The target was a DUF2188 domain-containing protein from Cellulomonadaceae.

Target sequence: MEVLGREEATMVQVHTIHDGGQWRNRVDGLQQGTAYDDRSCAVAAGRLIVSELGGTFYGHDVDGHVVESWASSARPRRETVTARYTA

Starting binder sequence: SEKARRNKSLMIEYINLQVFIGSVADKIIDDNELERVPEFTNAVKQFDSVFSKLDLEGLSKQHREIMLQLREEVKIITGAVTAHVKRQAALQ

Structure prediction before any mutation:
Amino acid sequence: MEVLGREEATMVQVHTIHDGGQWRNRVDGLQQGTAYDDRSCAVAAGRLIVSELGGTFYGHDVDGHVVESWASSARPRRETVTARYTA
Amino acid sequence: SEKARRNKSLMIEYINLQVFIGSVADKIIDDNELERVPEFTNAVKQFDSVFSKLDLEGLSKQHREIMLQLREEVKIITGAVTAHVKRQAALQ
């Protein structure tokens, strides 16, 4: 069988969720160990995972409702860390 | 494959750690939360550990380049945190 493409084989579904007073990403049903105090940081991580690997992102509010969604084909977009920290 | 699934899991953890490292670094540098330095140091240690487990030959060229770029970015962030902490100690 010809592989569907390495990028498609790595595609992910990411949910940013509120759990126990913190925010975490769940990737393909597996909760990641990293927890964020700020929702925006967790969302940024979840969106970056989708941007790099391809797939879909769902951001949940504190009550568990999906309030944002986004889909990406695995095309990298990188904010410039060098500009942020080399000043 | 088992290798592909393991690499996928490692890449996800790696990306998540990189973002976390940046968020903690911002709090140290921008908000002067120096008590977070042990948390930062531990996160960088975990990031390096995950990198050591990645099968770079099993990744696409695009993913390999991204993983290597993220590693260089963490080195830059670490330098910035170190410099900030040194400046704060000098102000004592």

All structures and outcomes described here were computational predictions, and binding was never measured.

## Round 1: positions 8 and 66

Binder Lys8, on helix 1, was mutated to Arg, and Ile66, on helix 3, to Phe. The lysine had touched target Thr10, hydrogen-bonded to the target's Met11 backbone and formed a salt bridge with target Asp28; the isoleucine had rested against target Glu52.

The variant scored far above the starting design and became the parent sequence, the background for subsequent mutations. Arg8 bonded to the backbone of target Thr10 and lay against target Thr10 and Leu53, while Phe66 covered target Leu48 and Glu52. Binder Ile76 also gained target Val81, although binder Met11 and His63 loosened from target Leu53. Better coverage of the leucines may have helped, but neither mutation could be credited alone.

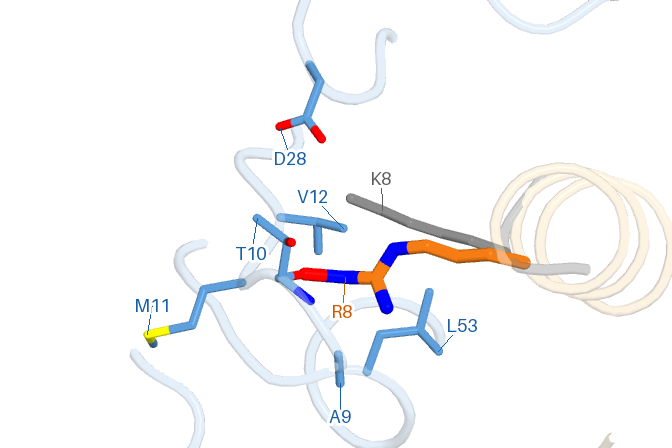
Lys8 (gray, old) to Arg (orange, new), with target residues including Thr10, Asp28 and Leu53 in blue. The close-ups each come from a single predicted structure, whose polar contacts are dashed; the description keeps to bonds found in a majority of the models.

## Round 2: positions 15, 23 and 63

The mutations were Ile15 to Phe, Ser23 to Ile and His63 to Arg. On helix 1, Ile15 had nestled among target Leu48, Ile49 and Glu52, and Ser23 against target Cys41; His63, on helix 3, had bonded to the target's Glu52 backbone.

This combination scored far below the parent sequence and could not be placed reliably on the target. Crowding by the larger side chains was one possible cause.

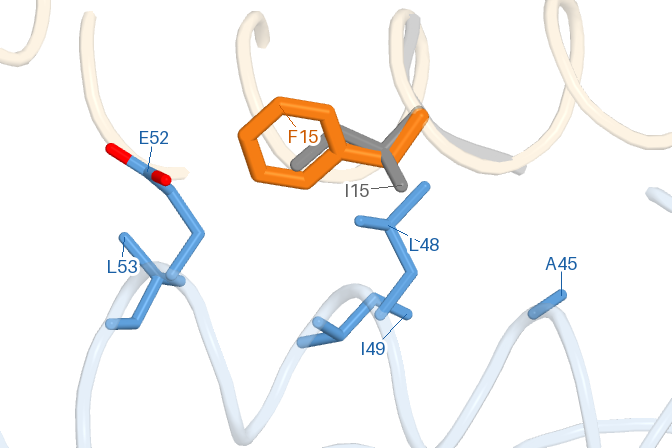
Ile15 to Phe, with target Leu48, Ile49 and Glu52.

## Round 3: positions 8 and 76

Arg8, which contacted target Thr10 and Leu53, was changed to Tyr, and Ile76, on helix 3 against target Val81, to Trp.

The resulting design scored far below the parent sequence. Tyr8 preserved the backbone hydrogen bond and touched target Val12 and Leu53, but Trp76 found no stable partner. The bulky indole may have fitted poorly, though removing the arginine's charge could also have mattered.

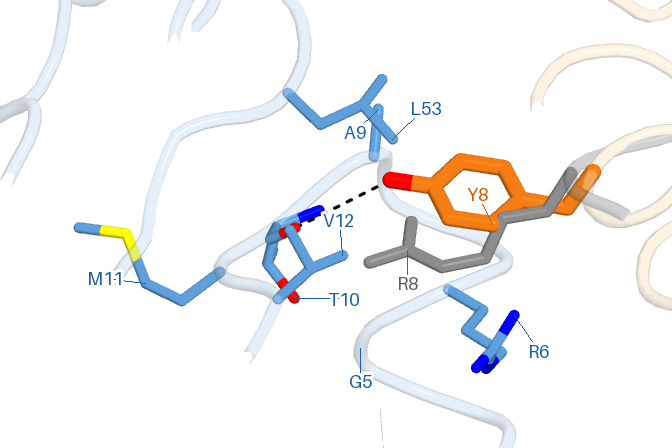
Arg8 to Tyr, with target Thr10, Val12 and Leu53.

## Round 4: positions 19, 66 and 76

This round combined Val19 to Ala, Phe66 to Glu and Ile76 to Lys. Val19, on helix 1, had touched target Ala45; Phe66, target Leu48 and Glu52; and Ile76, target Val81.

Together they scored far below the parent sequence. Ala19 still reached target Ala45, but Glu66 put a negative charge beside target Glu52, and Lys76 made no lasting contact. Repulsion and lost hydrophobic packing probably both contributed.

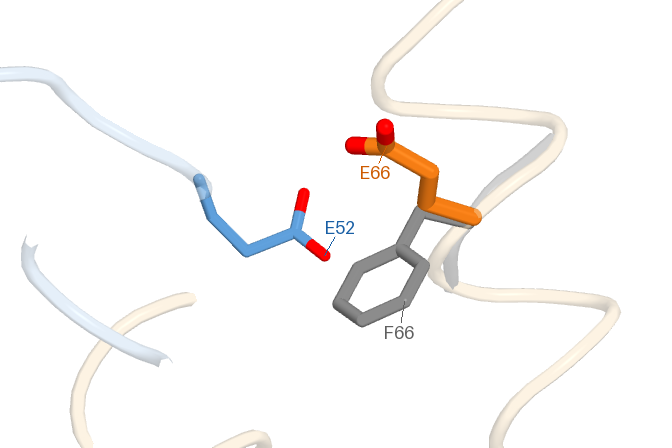
Phe66 to Glu beside target Glu52, with the old binder superimposed on the new pose.

## Round 5: positions 15, 19 and 76

Ile15 to Val and Ile76 to Val shortened side chains that met target Leu48, Ile49 and Glu52 in the first case and target Val81 in the second. Val19 to Thr introduced a hydroxyl opposite target Ala45.

The variant scored far below the parent sequence. Val15 lost target Glu52, Val76 only grazed target Tyr85 and Thr86, and Thr19 stayed against target Ala45. These sites may collectively have needed close filling by nonpolar groups.

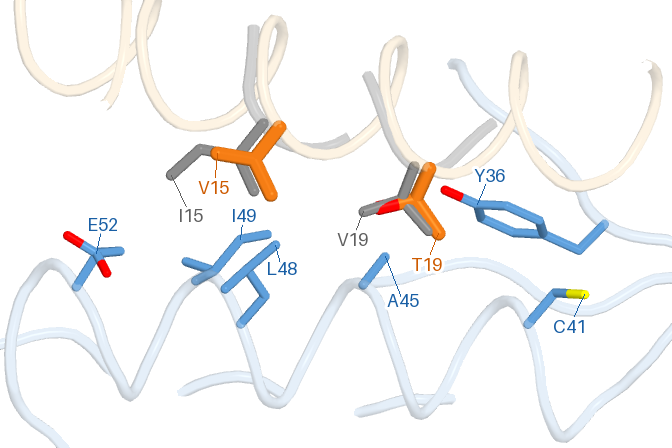
Ile15 to Val and Val19 to Thr, with target Ala45, Leu48, Ile49 and Glu52.

## Round 6: positions 11 and 19

Met11, a helix 1 residue that brushed target Leu53, was mutated to Tyr, and Val19, facing target Ala45, to Ile.

The pair scored below the parent sequence. Tyr11 hydrogen-bonded to target Glu52, and Ile19 spanned target Tyr36, Cys41 and Ala45. However, the binder shifted, and its Glu73, Ile76 and Ile77 all left target Val81. Gains along helix 1 apparently came at the expense of helix 3.

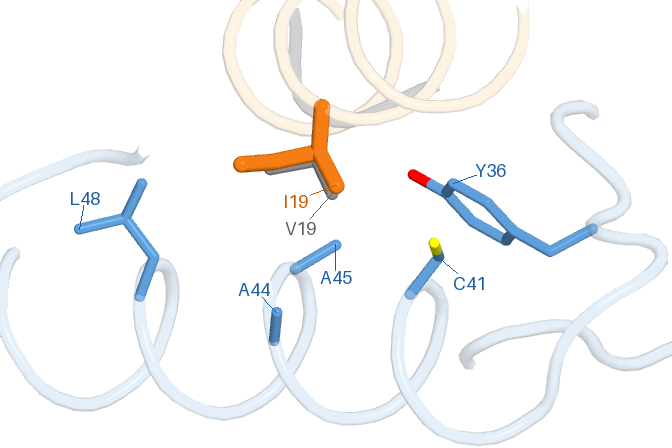
Val19 to Ile, with target Tyr36, Cys41 and Ala45.

## Round 7: positions 5 and 25

Helix 1 received Arg5 to Lys and Ala25 to Ile. Arg5 had no persistent target contact, and Ala25 had only skimmed target Tyr85.

This design scored far below the parent sequence. Lys5 remained unengaged, while Ile25 settled against target Tyr85. Binder Arg8 lost target Leu53, and binder Glu73 and Ile76 lost target Val81, but the contacts did not clearly explain so large a drop.

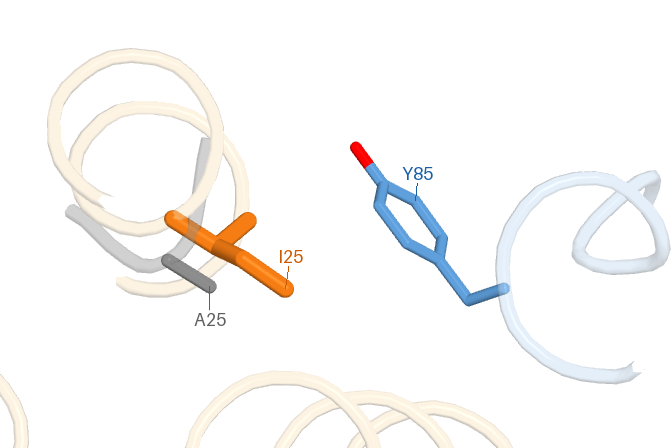
Ala25 to Ile, with target Tyr85.

## Round 8: positions 18 and 66

Gln18, hydrogen-bonded from helix 1 to target Arg78, was changed to Asn. Phe66, over target Leu48 and Glu52, was changed to Tyr.

These mutations scored below the parent sequence. Asn18 lost its partner, presumably because it was too short, and Tyr66 kept only target Glu52. Binder Arg8 gained a salt bridge to target Asp28, but packing on target Leu53 and Val81 diminished.

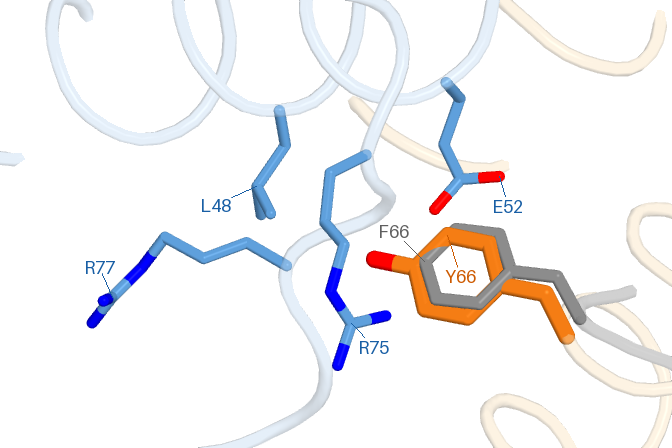
Phe66 to Tyr, with target Leu48, Glu52 and Arg75.

## Round 9: positions 19, 25 and 66

Val19 to Ile, Ala25 to Glu and Phe66 to Asp were introduced together. The valine had met target Ala45, the alanine had grazed target Tyr85, and the phenylalanine had covered target Leu48 and Glu52.

The combination scored far below the parent sequence, with no dependable binding geometry. As in round 4, an acid at position 66 may have repelled target Glu52.

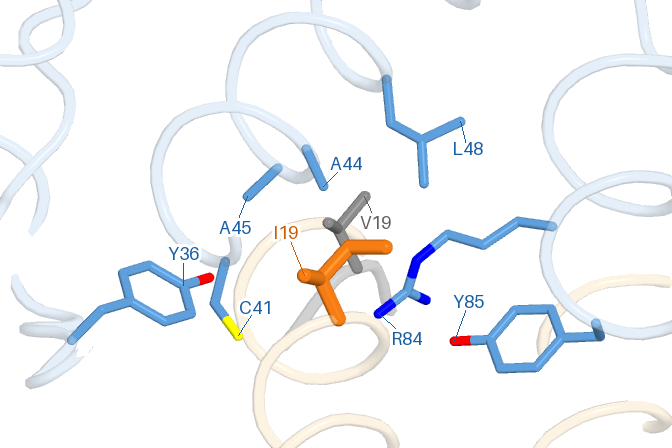
Val19 to Ile, with target Tyr36, Cys41, Ala45 and Leu48.

## Round 10: positions 8, 11 and 36

The mutations were Arg8 to Leu, Met11 to Arg and, on helix 2, Arg36 to Lys. Arg8 had engaged target Thr10 and Leu53, Met11 had brushed that leucine, and Arg36 had formed a salt bridge with target Asp37.

The variant scored below the parent sequence. Leu8 retained only target Leu53, Arg11 paired with target Glu52, and Lys36 disengaged. The new salt bridge seemingly failed to offset the lost interactions.

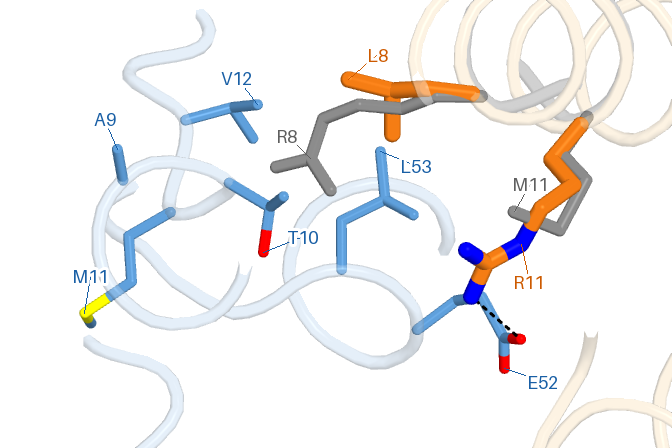
Arg8 to Leu and Met11 to Arg, with target Thr10, Glu52 and Leu53.

## Round 11: positions 8 and 20

Arg8 to Leu, again replacing a partner of target Thr10 and Leu53, was paired with Phe20 to Lys. The phenylalanine, on helix 1, had lain along target Thr34, Ala35 and Tyr36.

This design scored about level with the parent sequence, which was retained. Leu8 touched target Leu53, while Lys20 lay along target Thr34 and Tyr36 and bonded to the target's Ala35 backbone. Lysine's hydrocarbon stem plausibly stood in for the ring, although opposing effects of the two mutations could have cancelled.

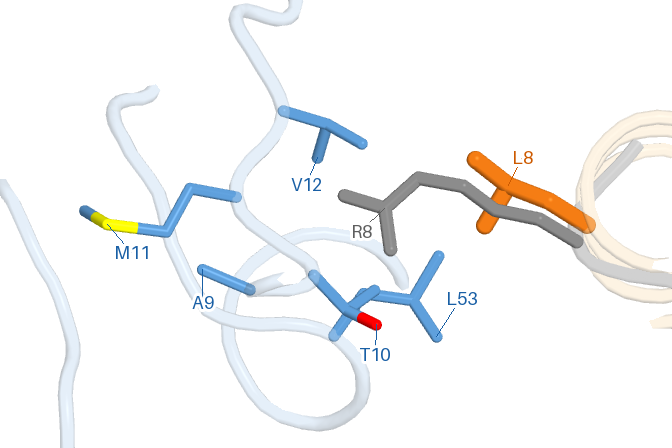
Arg8 to Leu, with target Thr10, Val12 and Leu53.

## Round 12: positions 16, 19 and 73

This round tested Asn16 to Val, Val19 to Ile and Glu73 to Asp. Asn16, on helix 1, had hydrogen-bonded to target Asn25 and Tyr36 and touched target Thr34. Val19 had faced target Ala45, while Glu73, on helix 3, had paired with target Arg78 and touched target Val81.

The result scored far below the parent sequence, and its placement was uncertain. Valine's side chain cannot form hydrogen bonds and aspartate has less reach than glutamate, so either could have contributed.

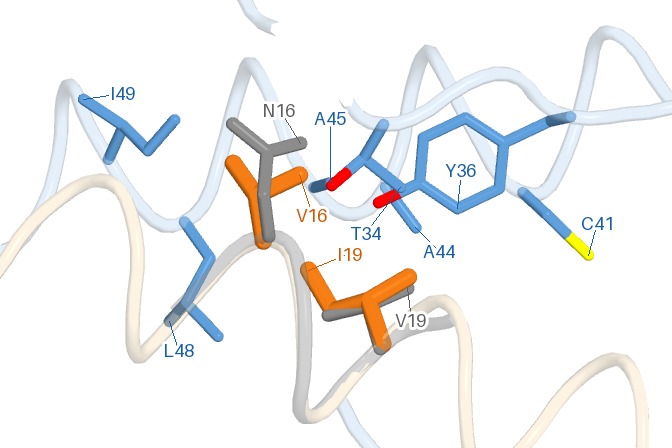
Asn16 to Val and Val19 to Ile, superimposed on the earlier pose, with target Thr34, Tyr36 and Ala45.

## Round 13: positions 23 and 73

Ser23, against target Cys41, was mutated to Met, and Glu73, the partner of target Arg78 and Val81, to Trp.

The variant scored roughly the same as the parent sequence and was not kept. Met23 extended to target Tyr36 and Asp37, and Trp73 met target Thr82. This added packing perhaps balanced the loss of the salt bridge and of helix 3's contacts with target Val81.

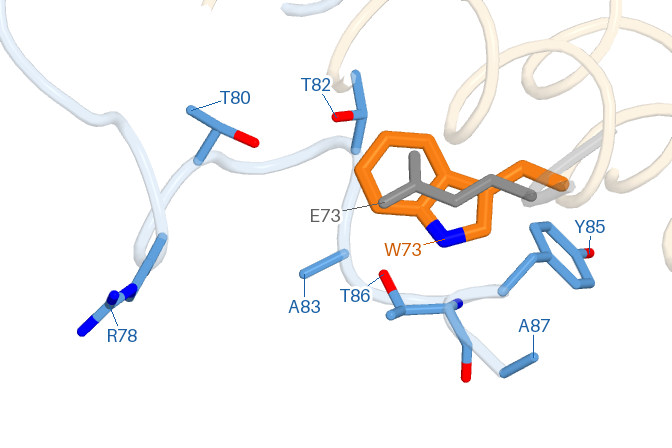
Glu73 to Trp, with target Arg78, Thr82 and Tyr85.

## Round 14: positions 8, 25 and 77

Arg8 to Asn accompanied Ala25 to Trp and Ile77 to Thr. Arg8 had contacted target Thr10 and Leu53, Ala25 had skimmed target Tyr85, and Ile77, on helix 3, had bridged target Val81 and Tyr85.

Together these scored far below the parent sequence. Asn8 and Thr77 made only marginal contacts. Trp25 covered target Tyr85 and Thr86, but binder Asp26 and Ile29 lost that tyrosine, and binder Glu73 lost its salt bridge. The indole may have displaced the tyrosine's existing partners.

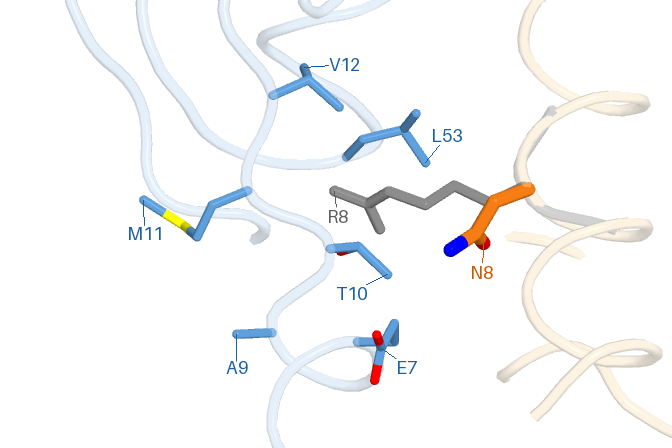
Arg8 to Asn, with target Thr10 and Leu53.

## Round 15: positions 63, 70 and 80

Helix 3 received His63 to Gln, Leu70 to Trp and Ala80 to Lys. His63 had bonded to the target's Glu52 backbone, Leu70 had grazed target Arg78, and Ala80 had sat against target Tyr85.

The design scored below the parent sequence. None of the new residues engaged firmly, the binder shifted, and its Asp26 and Ile29 lost their interactions around target Arg84 and Tyr85. Lysine may have been too large for the alanine's site.

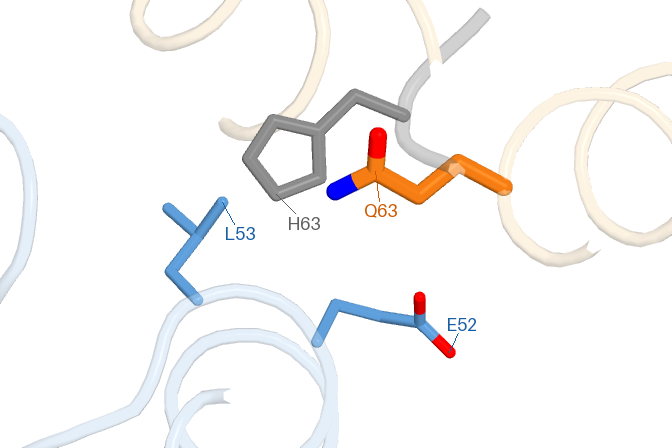
His63 to Gln, with target Glu52 and Leu53.

## Round 16: positions 18, 63 and 77

The mutations were Gln18 to His, His63 to Phe and Ile77 to Met. Gln18 and His63 had hydrogen-bonded to target Arg78 and the target's Glu52 backbone, respectively, while Ile77 had touched target Val81 and Tyr85.

This set scored far below the parent sequence. Both hydrogen bonds disappeared, Phe63 met target Leu53 instead, and Met77 kept only target Tyr85. The new nonpolar contact was apparently a poor exchange for these losses.

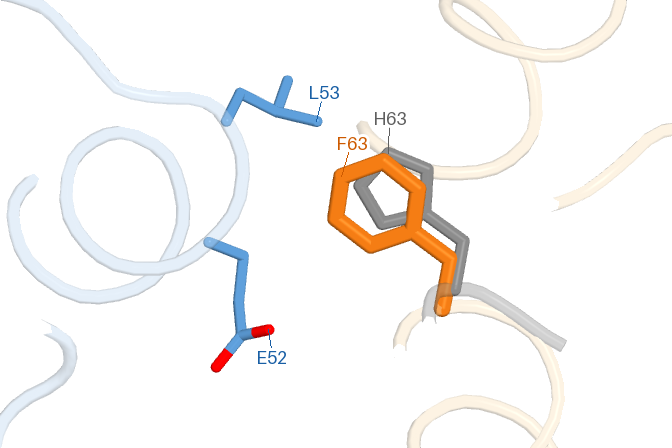
His63 to Phe, with target Glu52 and Leu53.

## Round 17: positions 8 and 15

Arg8, beside target Thr10 and Leu53, was changed to Leu, and Ile15, among target Leu48, Ile49 and Glu52, to Tyr.

The pair scored far below the parent sequence, and no trustworthy complex emerged. Because Leu8 had been tolerated in round 11, Tyr15 was the likelier cause. As in round 2, an aromatic ring may not have fitted against the target helix.

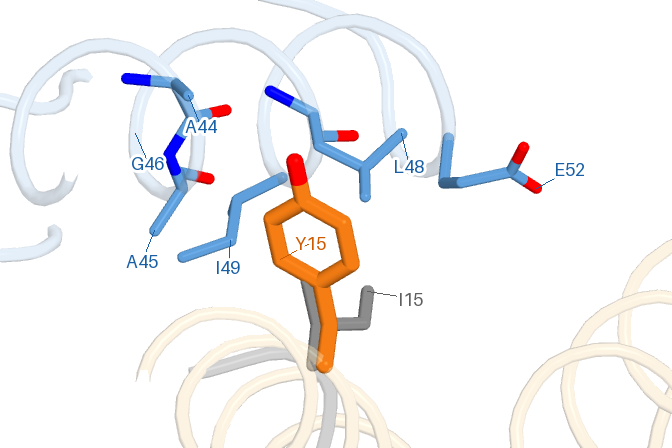
Ile15 to Tyr, superimposed on the earlier pose, with target Leu48, Ile49 and Glu52.

## Round 18: positions 16 and 29

Asn16 to Trp replaced the hydrogen-bonding partner of target Asn25 and Tyr36. Ile29 to Thr, further along helix 1, replaced a residue resting on target Tyr85.

The variant scored far below the parent sequence and lacked a well-defined position on the target. Tryptophan may have overfilled a polar site, while threonine offered the tyrosine less hydrophobic surface.

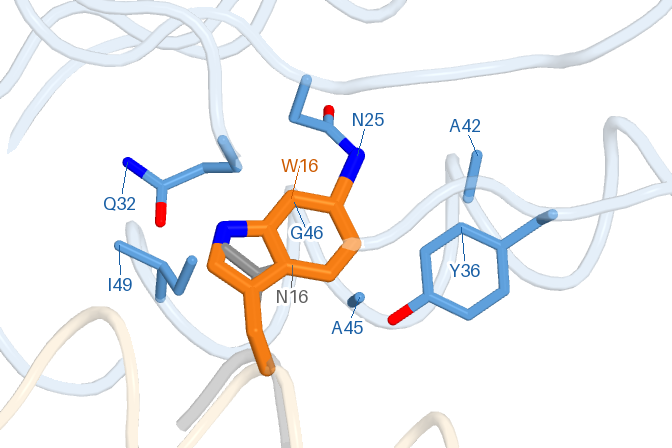
Asn16 to Trp, with target Asn25, Gln32, Tyr36 and Ile49.

## Round 19: positions 11, 16 and 69

Met11 to Arg was combined with Asn16 to Gln and, on helix 3, Gln69 to Glu. Met11 and Gln69 had only brushed target Leu53 and Arg78, respectively; Asn16 had bonded to target Asn25 and Tyr36 and touched target Thr34.

This design scored above the parent sequence and replaced it. Arg11 formed a salt bridge with target Glu52, as did Glu69 with target Arg78. Gln16 kept the bond to target Asn25 and the backbone bond to target Tyr36, and lay against target Gln32, Thr34 and Ile49. Binder Phe66 lost target Leu48. Complementary charges and a longer amide probably helped, although their contributions were not separated.

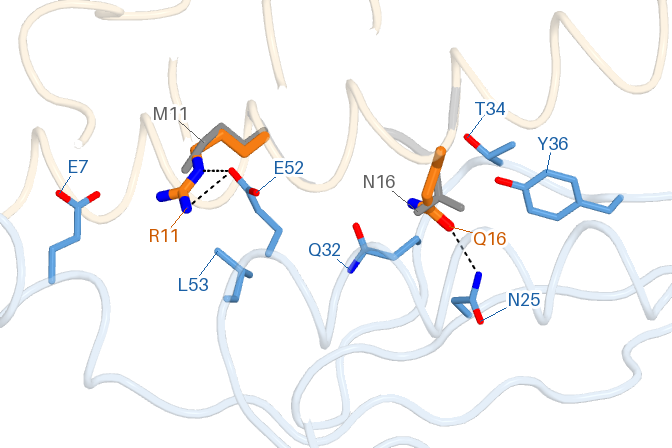
Asn16 to Gln and Met11 to Arg, with target Asn25, Gln32, Tyr36 and Glu52.

## The final design and the target's preferences

The best design came from round 19 and scored far above the start, with a confidently predicted interface. It carried Lys8 to Arg, Met11 to Arg, Asn16 to Gln, Ile66 to Phe and Gln69 to Glu.

Final binder sequence: SEKARRNRSLRIEYIQLQVFIGSVADKIIDDNELERVPEFTNAVKQFDSVFSKLDLEGLSKQHREFMLELREEVKIITGAVTAHVKRQAALQ

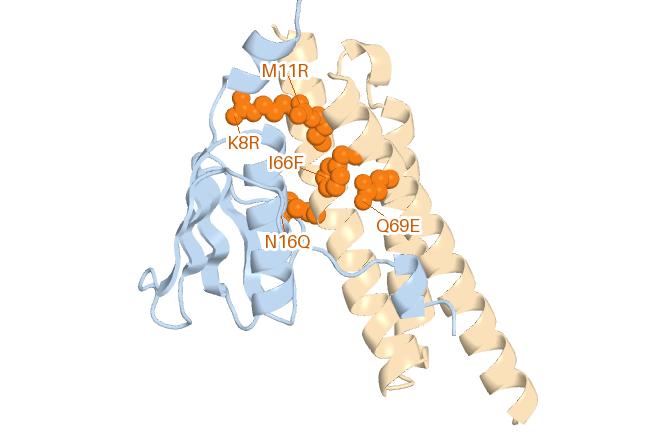
The final complex, with the target pale blue, the binder pale orange and side chains differing from the start as orange spheres.

Since mutations always came in groups, preferences at single positions remained inferences. The predictions favored an aliphatic face on binder helix 1, with Ile12, Ile15 and Val19 covering target Ala45, Leu48, Ile49 and Leu53, and an amide at position 16 bonding to target Asn25. A second nonpolar patch, binder Ile29, Ile76, Ile77 and the small Ala80, covered target Val81 and Tyr85. Beside target Glu52, they favored a hydrogen-bonding His63 and an uncharged Phe66.

Around these patches, the favored design matched charges: binder Arg8, Arg11, Lys27 and Arg36 faced target Asp28, Glu52, Asp38 and Asp37, respectively, while binder Asp26 faced target Arg84, and binder Glu69 and Glu73 faced target Arg78. Binder positions 8, 20, 23 and 73 tolerated some replacements that preserved packing. The predictions disfavored designs with aromatic rings at 15, hydrophobic residues at 16, acids at 66, larger residues at 25, or substitutes for the isoleucines at 76 and 77 that gave up contact with target Val81.